# Tracing changes to a minibinder for an archaeal FeoA-like protein

The target was a ferrous iron transporter FeoA-like domain-containing protein from Archaea.

Target sequence: MRAMEKKLSEMNFDEEGTVKQIEEEFRKQIAGMGIRVGKKVRMATKQPIKGPVVVEVDKAVTSLGLGVAEKIVVEVG

Starting binder sequence: SDAKVNNAENALQAAHDDFKAVIASGSQEAANLLEKQFGKVLRIVDRMVREGDFTDRQRRRLKRIYDRYKRRFKRLAAELKRKQRAANQ

Predicted starting complex, target first:
């Protein structure tokens, strides 16, 4: 098994990852959603139609636009 | 903690809107997947209502939000079932 990095926007439904990087410009906005480097996140929705994704973090849910989700690097596996 | 309630409401709205859109124009397989995903978001929010670290006011607000989206989910799930039966005739 090898750990790999991907954008949060690329996670599959029910996949879990650990946040490794957040683009600096977006860190404050993303922190307001409860997401910071080191947090575990799980993809709760992954829809075939363009729209926000829903993730579970710290036993709560938040939504992210795809543009925001592309700014978050997670380590999976 | 008001942020956690607001975030949960936004997450439920997103899951709802996606499920509704895919019933209207998506494949049966996509609609079944989104039904499962919305159901999971509802279960997470239900757990937040029961176990989350909220004031009584926040918990009551979150419970009202949960109940509203649970009703919406049930209506959409029934609509999907009717659409699927019609397509099979």

All structures and binding effects described here were predicted by computation, and none was measured.

## Trial 1: Alanine 14 to methionine, alanine 21 to isoleucine, glutamine 37 to glutamate

Changing binder alanine 14 to methionine, alanine 21 to isoleucine and glutamine 37 to glutamate gave a design that greatly underperformed the starting baseline in silico. On helix 1, Met14 reached beyond target Pro52 to Val53 and Val54, while position 21 still only grazed target Ile49. On helix 2, Glu37 kept the glutamine's contacts, including a hydrogen bond to the target's Lys46 backbone.

Elsewhere, binder Ala11 lost target Thr62, and binder Leu34 lost target Gln47. Methionine's bulk or glutamate's charge may have been responsible, but neither was tested alone. The baseline stayed.

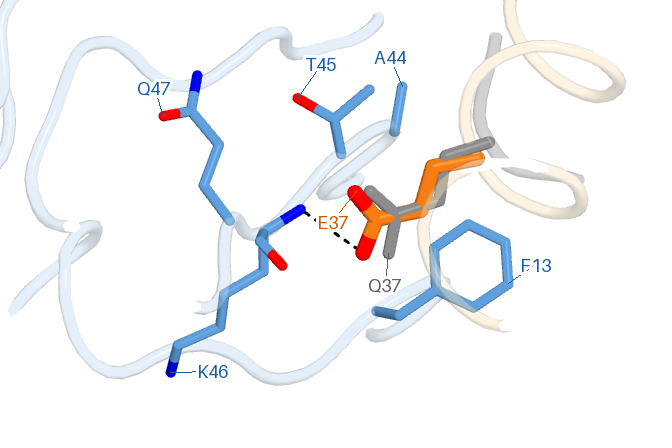
Glutamine 37 to glutamate near target Phe13, Thr45 and Lys46, with the old side chain in gray, the new one in orange and target residues in blue. These views use one predicted model apiece and draw its polar contacts as dashes; some don't hold up in repeat predictions, and the text doesn't count them.

## Trial 2: Valine 41 to glutamine

Valine 41 to glutamine, on helix 2, underperformed badly in silico and was dropped. The valine had sat lightly against the target's strand residues Ala44, Thr45, Val54 and Val61. The variant could not be placed reliably on the target, perhaps because a longer, polar side chain suited this mostly nonpolar patch poorly.

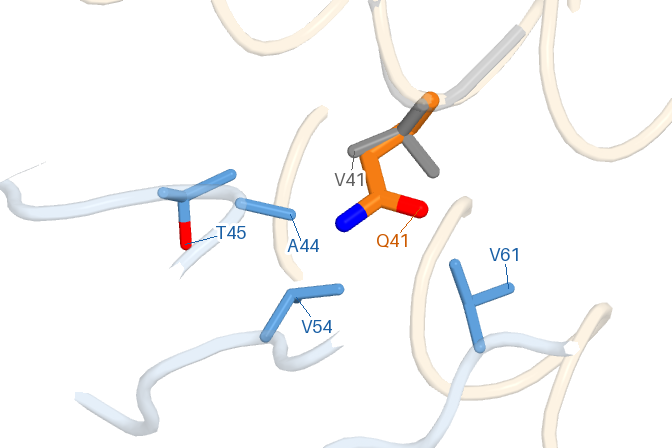
Valine 41 to glutamine, overlaid on the earlier design's pose, with target Ala44, Thr45, Val54 and Val61.

## Trial 3: Arginine 47 to glycine

With arginine 47 changed to glycine on helix 2, the binder roughly matched the baseline in silico. Its salt bridge to target Glu56 disappeared, and glycine found no lasting partner. Binder Val41 and Ile44 gained contact with target Val61 and Ala60, respectively, while binder Lys36 and Gln37 lost packing against target Phe13 and Lys46. The salt bridge seemed dispensable, but the change was not kept.

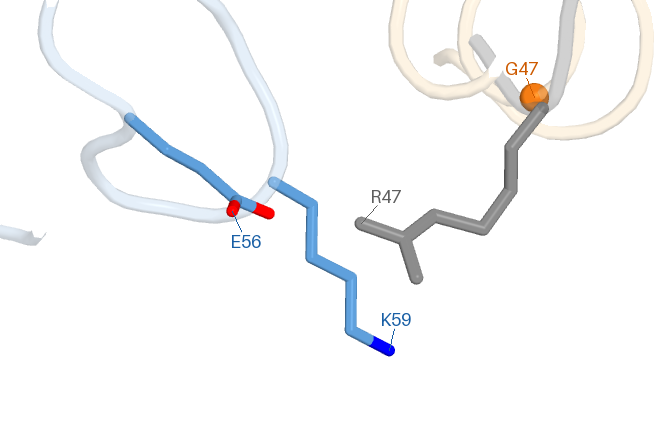
Arginine 47 to glycine beside target Glu56 and Lys59.

## Trial 4: Alanine 14 to valine

Alanine 14 to valine, on helix 1, outperformed the baseline in silico. Alanine had rested against target Pro52, and valine kept that contact while also reaching target Val54. Its compact, branched side chain probably covered this hydrophobic surface more fully. Although binder Lys36 lost contact with target Phe13, the Val14 design became the baseline.

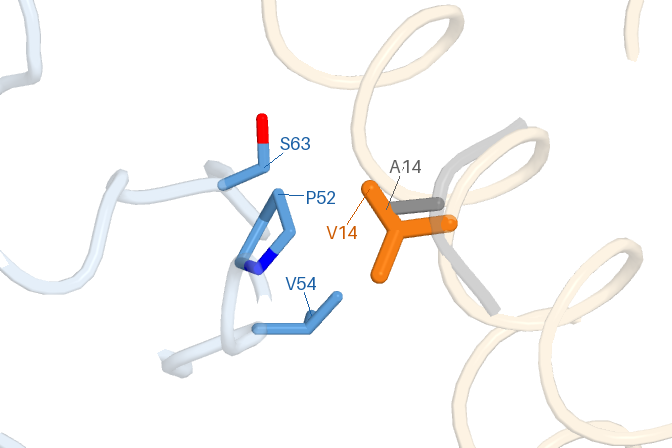
Alanine 14 to valine with target Pro52, Val54 and Ser63.

## Trial 5: Asparagine 7 to leucine, asparagine 10 to glutamine, lysine 40 to arginine

Together, asparagine 7 to leucine, asparagine 10 to glutamine and lysine 40 to arginine underperformed in silico. On helix 1, Leu7 stayed against target Thr62 but traded asparagine's hydrogen bond to the target's Gly32 backbone for contact with neighboring Met33. Binder position 10 still only brushed target Ser63.

On helix 2, Arg40 gained a salt bridge to target Asp14 while remaining near the like charge of target Arg42. The lost hydrogen bond may have mattered, though the effects could not be separated. None of the changes was kept.

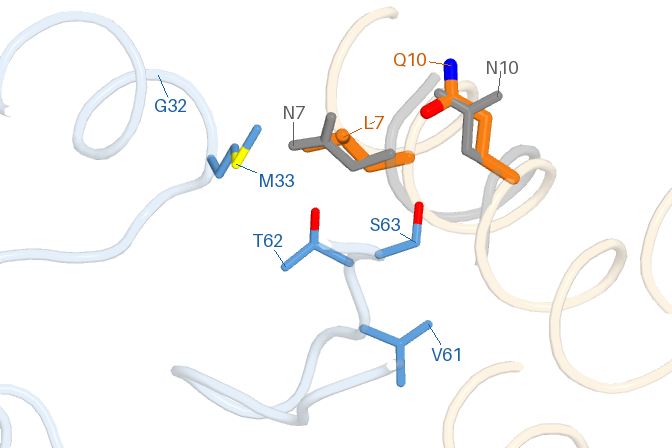
Asparagine 7 to leucine and asparagine 10 to glutamine near target Gly32, Met33, Thr62 and Ser63.

## Trial 6: Methionine 48 to phenylalanine

Changing methionine 48 to phenylalanine on helix 2 made the design underperform by a wide margin in silico. Methionine had lain against target Ala60. The ring touched both Ala60 and Lys59, and binder Lys36 regained target Phe13. These added contacts did not explain the decline, although a rigid ring may have fitted less well than a flexible chain. Met48 remained.

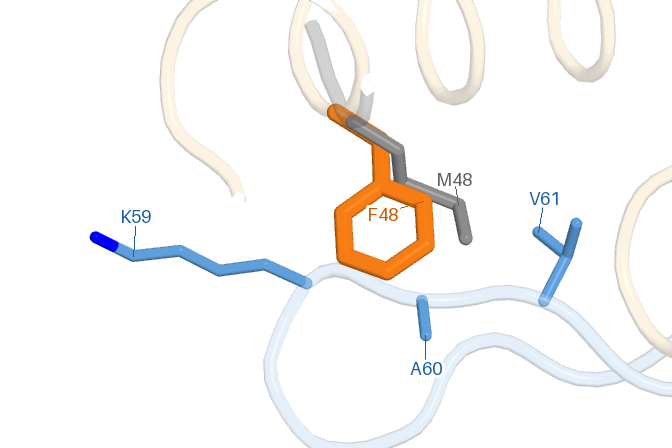
Methionine 48 to phenylalanine beside target Lys59, Ala60 and Val61.

## Trial 7: Alanine 3 to serine, asparagine 7 to tryptophan, valine 41 to tryptophan

The combination of alanine 3 to serine, asparagine 7 to tryptophan and valine 41 to tryptophan underperformed severely in silico and was discarded. In the baseline, binder Ala3 had skimmed target Gly32, binder Asn7 had engaged target Gly32 and Thr62, and binder Val41 had met target Val61. No dependable arrangement emerged for the variant. Crowding by either tryptophan was a plausible cause.

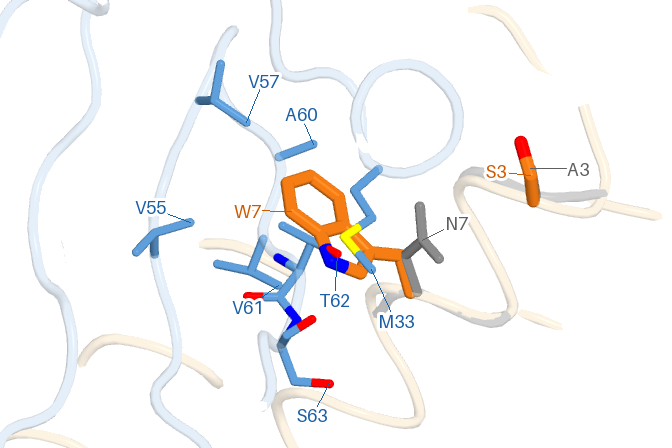
Asparagine 7 to tryptophan and alanine 3 to serine, overlaid on the earlier design's pose, with target Met33, Val61 and Thr62.

## Trial 8: Alanine 8 to tryptophan

In silico, alanine 8 to tryptophan on helix 1 greatly underperformed the baseline. Alanine had made only glancing contact with target Val61, and with tryptophan the binder's placement became uncertain. A light contact apparently did not mean there was room for a large ring. Ala8 was retained.

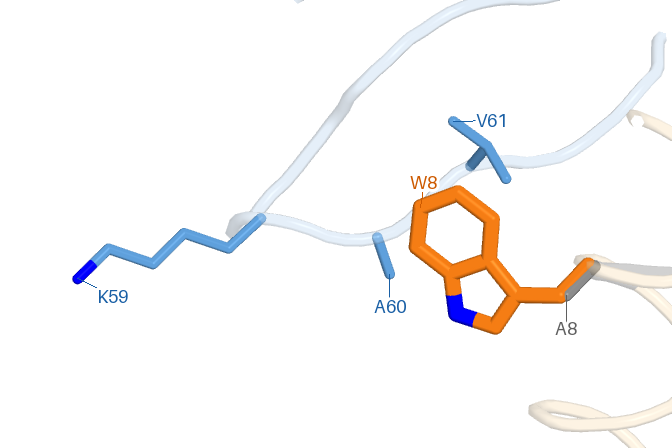
Alanine 8 to tryptophan, overlaid on the earlier design's pose, with target Lys59, Ala60 and Val61.

## Trial 9: Asparagine 7 to isoleucine

Asparagine 7 to isoleucine, made alone, underperformed heavily in silico. Isoleucine preserved the contact with target Thr62, but its side chain could not hydrogen-bond to the target's Gly32 backbone. A new hydrogen bond from binder Asn10 to target Ser63 did not make up the difference. This suggested that position 7 preferred a small polar group to a branched hydrocarbon, and Asn7 stayed.

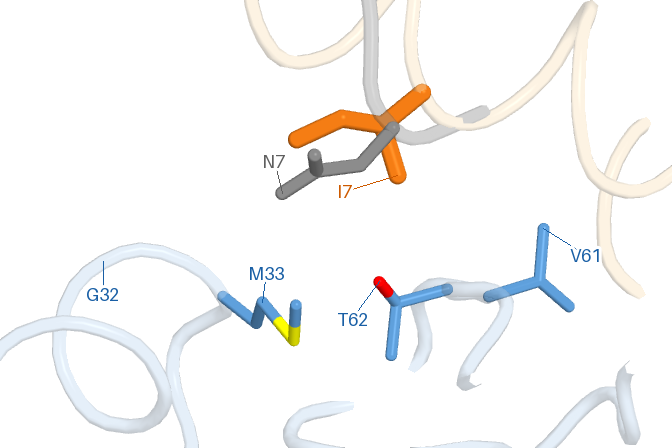
Asparagine 7 to isoleucine among target Gly32, Met33, Val61 and Thr62.

## Trial 10: Methionine 48 to serine

The binder with methionine 48 changed to serine underperformed in silico and was set aside. Serine hydrogen-bonded to the backbone of target Lys59 but gave up methionine's packing against target Ala60. Taken with the phenylalanine trial, this hinted that the position needed both reach and flexibility.

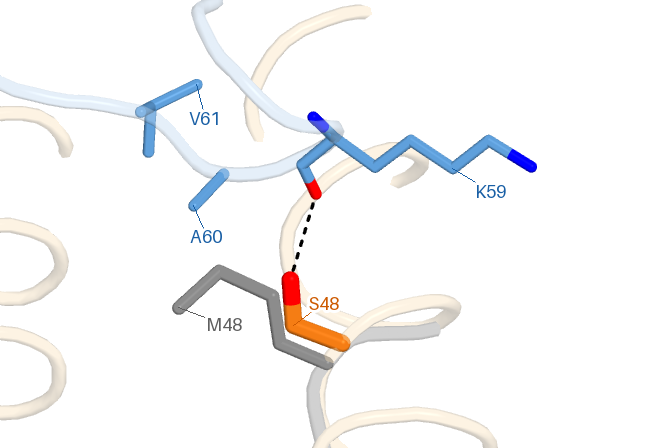
Methionine 48 to serine next to target Lys59, Ala60 and Val61.

## Trial 11: Valine 14, valine 22 and leucine 34 to alanine

Changing valine 14, valine 22 and leucine 34 to alanine left the design about level with the baseline in silico. Binder Ala14 kept target Pro52 but lost Val54, while binder position 22 had no stable partner before or after. On helix 2, position 34 swapped a faint contact with target Lys46 for one with Gln47, and binder Lys36 regained target Phe13.

The contacts did not clearly explain why undoing Val14 cost so little, though the other changes may have compensated. The Val14 baseline was kept.

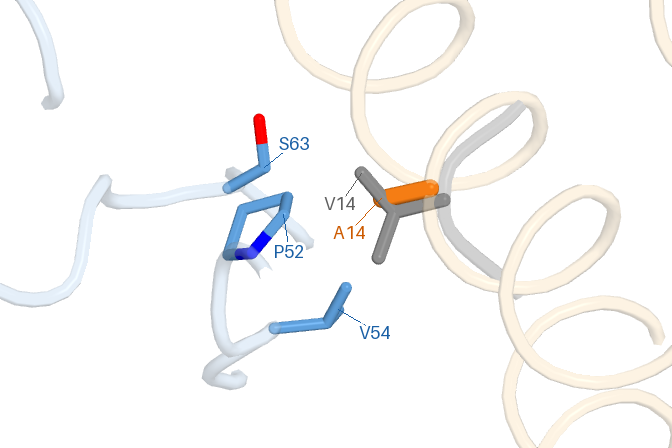
Valine 14 to alanine with target Pro52, Val54 and Ser63.

## Trial 12: Aspartate 18 to glycine

Aspartate 18 to glycine, on helix 1, outperformed the baseline in silico and was carried forward. Aspartate had pressed against target Gln47, whereas glycine hardly reached it, and binder Val14 gained contact with target Ser63. Glycine usually destabilizes a helix, but removing a charged side chain here may have let the helix settle more comfortably against the target.

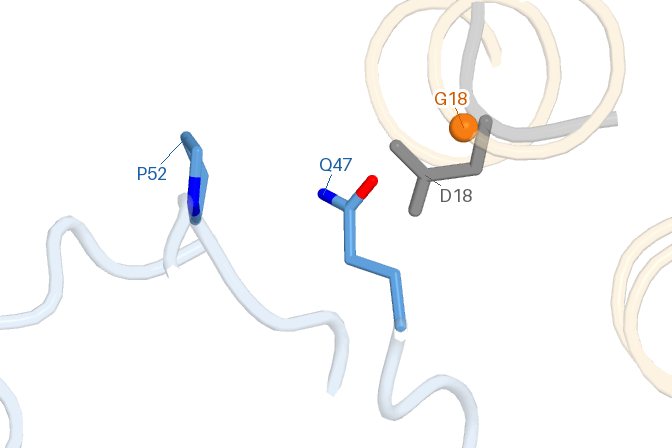
Aspartate 18 to glycine near target Gln47 and Pro52.

## Trial 13: Alanine 3 to arginine, valine 14 to alanine, glycine 18 to phenylalanine

A design combining alanine 3 to arginine, valine 14 to alanine and glycine 18 to phenylalanine underperformed sharply in silico. Binder Arg3 made fuller contact with target Gly32, and binder Phe18 spread across target Gln47, Pro48 and Ile49. However, binder position 14 lost target Val54 and Ser63, and binder Leu33 lost target Phe13. Bulk at 18 and reduced packing at 14 may both have contributed. The baseline kept Val14 and Gly18.

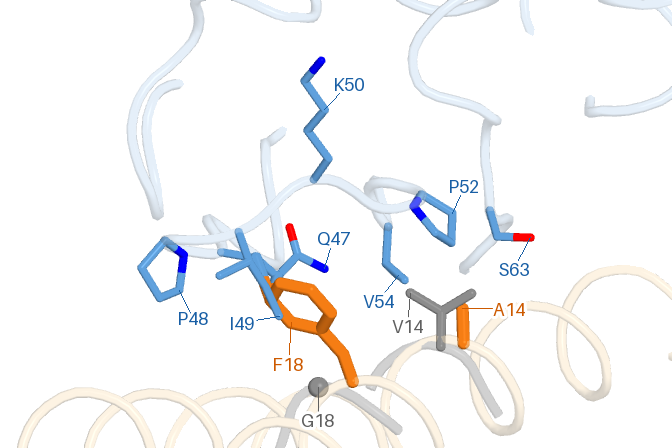
Valine 14 to alanine and glycine 18 to phenylalanine with target Gln47, Pro48, Ile49, Pro52 and Val54.

## Trial 14: Alanine 15 to glutamine

On helix 1, alanine 15 to glutamine underperformed in silico and was not adopted. Alanine had just grazed target Thr45 and Val54. Glutamine lay against both and hydrogen-bonded to Thr45. Binder Lys4 also gained target Ala60, and binder Arg47 formed a salt bridge with target Glu56.

Meanwhile, binder Val14 lost target Ser63, and binder Leu33 lost target Phe13. The longer side chain may have made its local contacts at the expense of the overall fit.

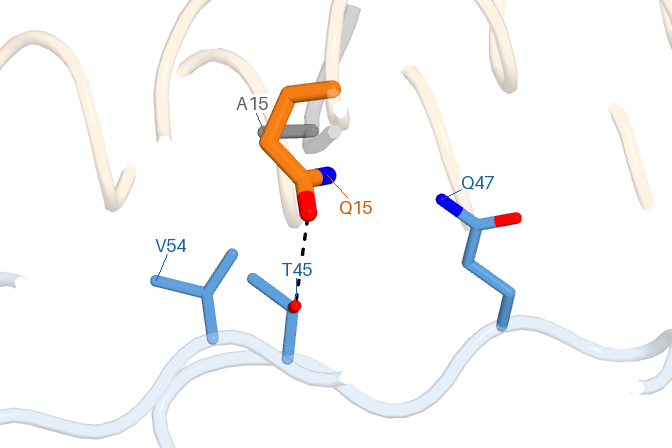
Alanine 15 to glutamine beside target Thr45, Gln47 and Val54.

## Trial 15: Alanine 21 to leucine, glutamine 37 to arginine, methionine 48 to glutamine

Together, alanine 21 to leucine, glutamine 37 to arginine and methionine 48 to glutamine outperformed the baseline in silico. Binder Leu21 reached target Pro48, where alanine had lacked a steady partner. Binder Arg37 stayed against target Phe13 and Thr45, added a salt bridge to target Asp14, and hydrogen-bonded to the target backbone at Ala44 instead of Lys46. Binder Gln48 preserved contact with target Ala60 and added a hydrogen bond to the target's Val61 backbone.

Nearby, the backbone of binder Val14 gained a hydrogen bond to target Gln47, and binder Leu34 switched from target Gln47 to Phe13. Binder Val14 and Lys40 lost packing against target Ser63 and Phe13, respectively. Each change looked chemically sensible, but none could be credited alone. All three entered the baseline.

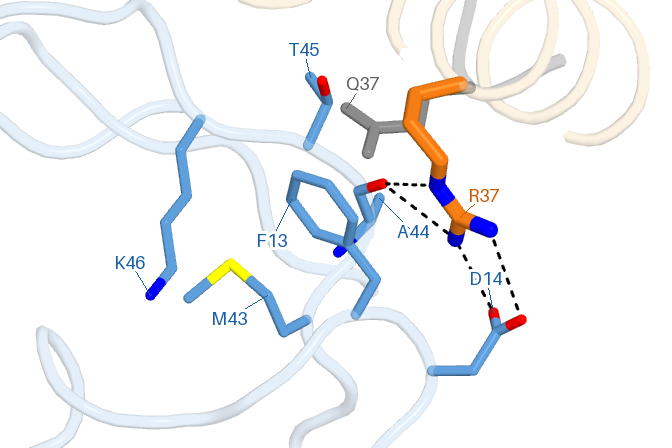
Glutamine 37 to arginine with target Phe13, Asp14, Ala44, Thr45 and Lys46.

## Trial 16: Asparagine 7 to aspartate

Changing asparagine 7 to aspartate made little difference in silico. Both residues rested against target Thr62, and the earlier hydrogen bond to target Gly32 was already absent from this baseline. Small size and polarity may therefore have mattered more than that particular bond. Asn7 was retained.

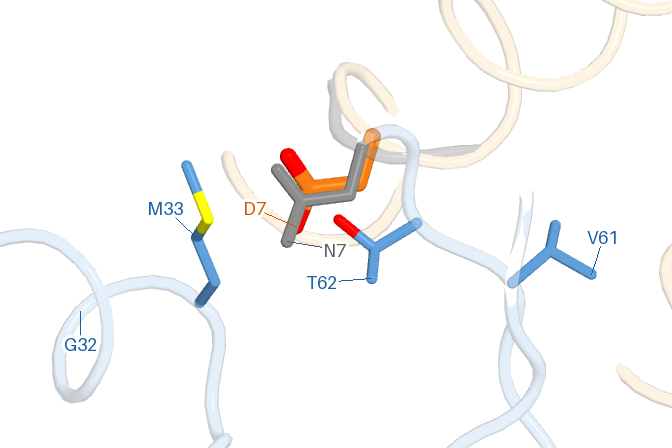
Asparagine 7 to aspartate near target Gly32, Met33, Val61 and Thr62.

## Trial 17: Leucine 33 to isoleucine

Leucine 33 to isoleucine, on helix 2, performed on a par with the baseline in silico. Both side chains leaned on target Phe13, whose ring seemed to accept either hydrophobic shape. The baseline kept Leu33.

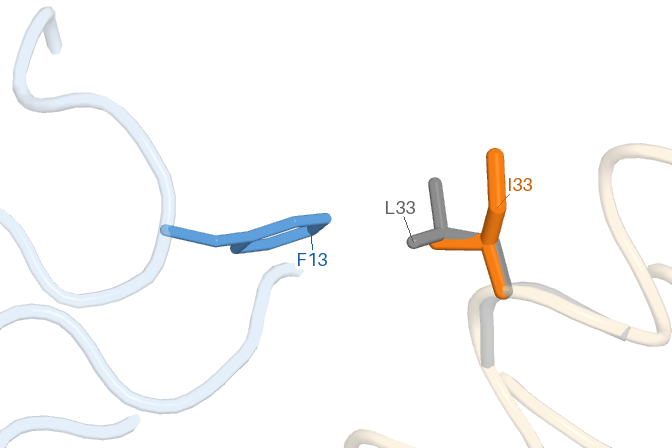
Leucine 33 to isoleucine beside target Phe13.

## Trial 18: Asparagine 7 to lysine, leucine 33 to valine, isoleucine 44 to asparagine

With asparagine 7 changed to lysine, leucine 33 to valine and isoleucine 44 to asparagine, the binder greatly underperformed in silico. In the baseline, Asn7 had contacted target Thr62, Leu33 had met target Phe13, and Ile44 on helix 2 had covered target Glu56 and Val61. The variant had no trustworthy placement, so its contacts could not be read. A long, charged residue at 7 or less hydrophobic surface on helix 2 could have been responsible. The changes were dropped.

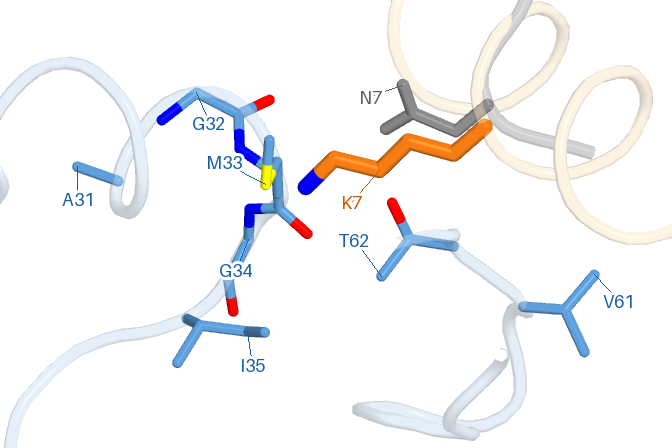
Asparagine 7 to lysine, overlaid on the earlier design's pose, with target Gly32, Met33, Val61 and Thr62.

## The final design and the target's preferences

The best design came from trial 15 and far outperformed the start in silico, with a confidently predicted interface. It carried alanine 14 to valine, aspartate 18 to glycine, alanine 21 to leucine, glutamine 37 to arginine and methionine 48 to glutamine.

Final binder sequence: SDAKVNNAENALQVAHDGFKLVIASGSQEAANLLEKRFGKVLRIVDRQVREGDFTDRQRRRLKRIYDRYKRRFKRLAAELKRKQRAANQ

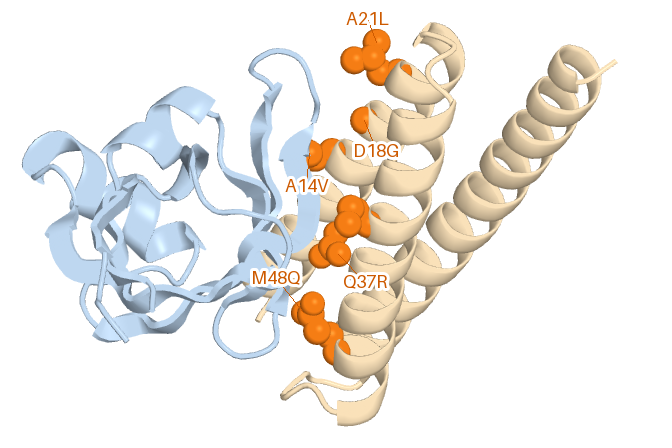
The whole final complex, with the target in pale blue, the binder in pale orange and side chains that differ from the start as orange spheres.

The predictions favored compact hydrophobic residues over the target's strand surface around Pro52, Val54 and Val61, supplied by binder Ala11, Val14, Val41 and Ile44. They also favored a small polar residue at binder position 7, alanine at 8 and 15, and glycine at 18. Binder leucines met the target's loops, with Leu21 on target Pro48 and Leu33 and Leu34 on target Phe13. Isoleucine served equally well at 33.

The favored design paired binder Arg37 and Lys40 with target Asp14. Its flexible Gln48 both touched target Ala60 and hydrogen-bonded to the target backbone, although Leu21, Arg37 and Gln48 were supported only as a group. The salt bridge from binder Arg47 appeared optional.

The predictions argued against tryptophan at binder position 8, isoleucine at 7, glutamine at 15 or 41, and phenylalanine or serine at 48. Other large residues at 7, 14, 18 and 41 fared poorly in combinations. Extra contacts often accompanied weaker predicted binding, so the designs that were favored matched side-chain size and polarity to each patch of the target.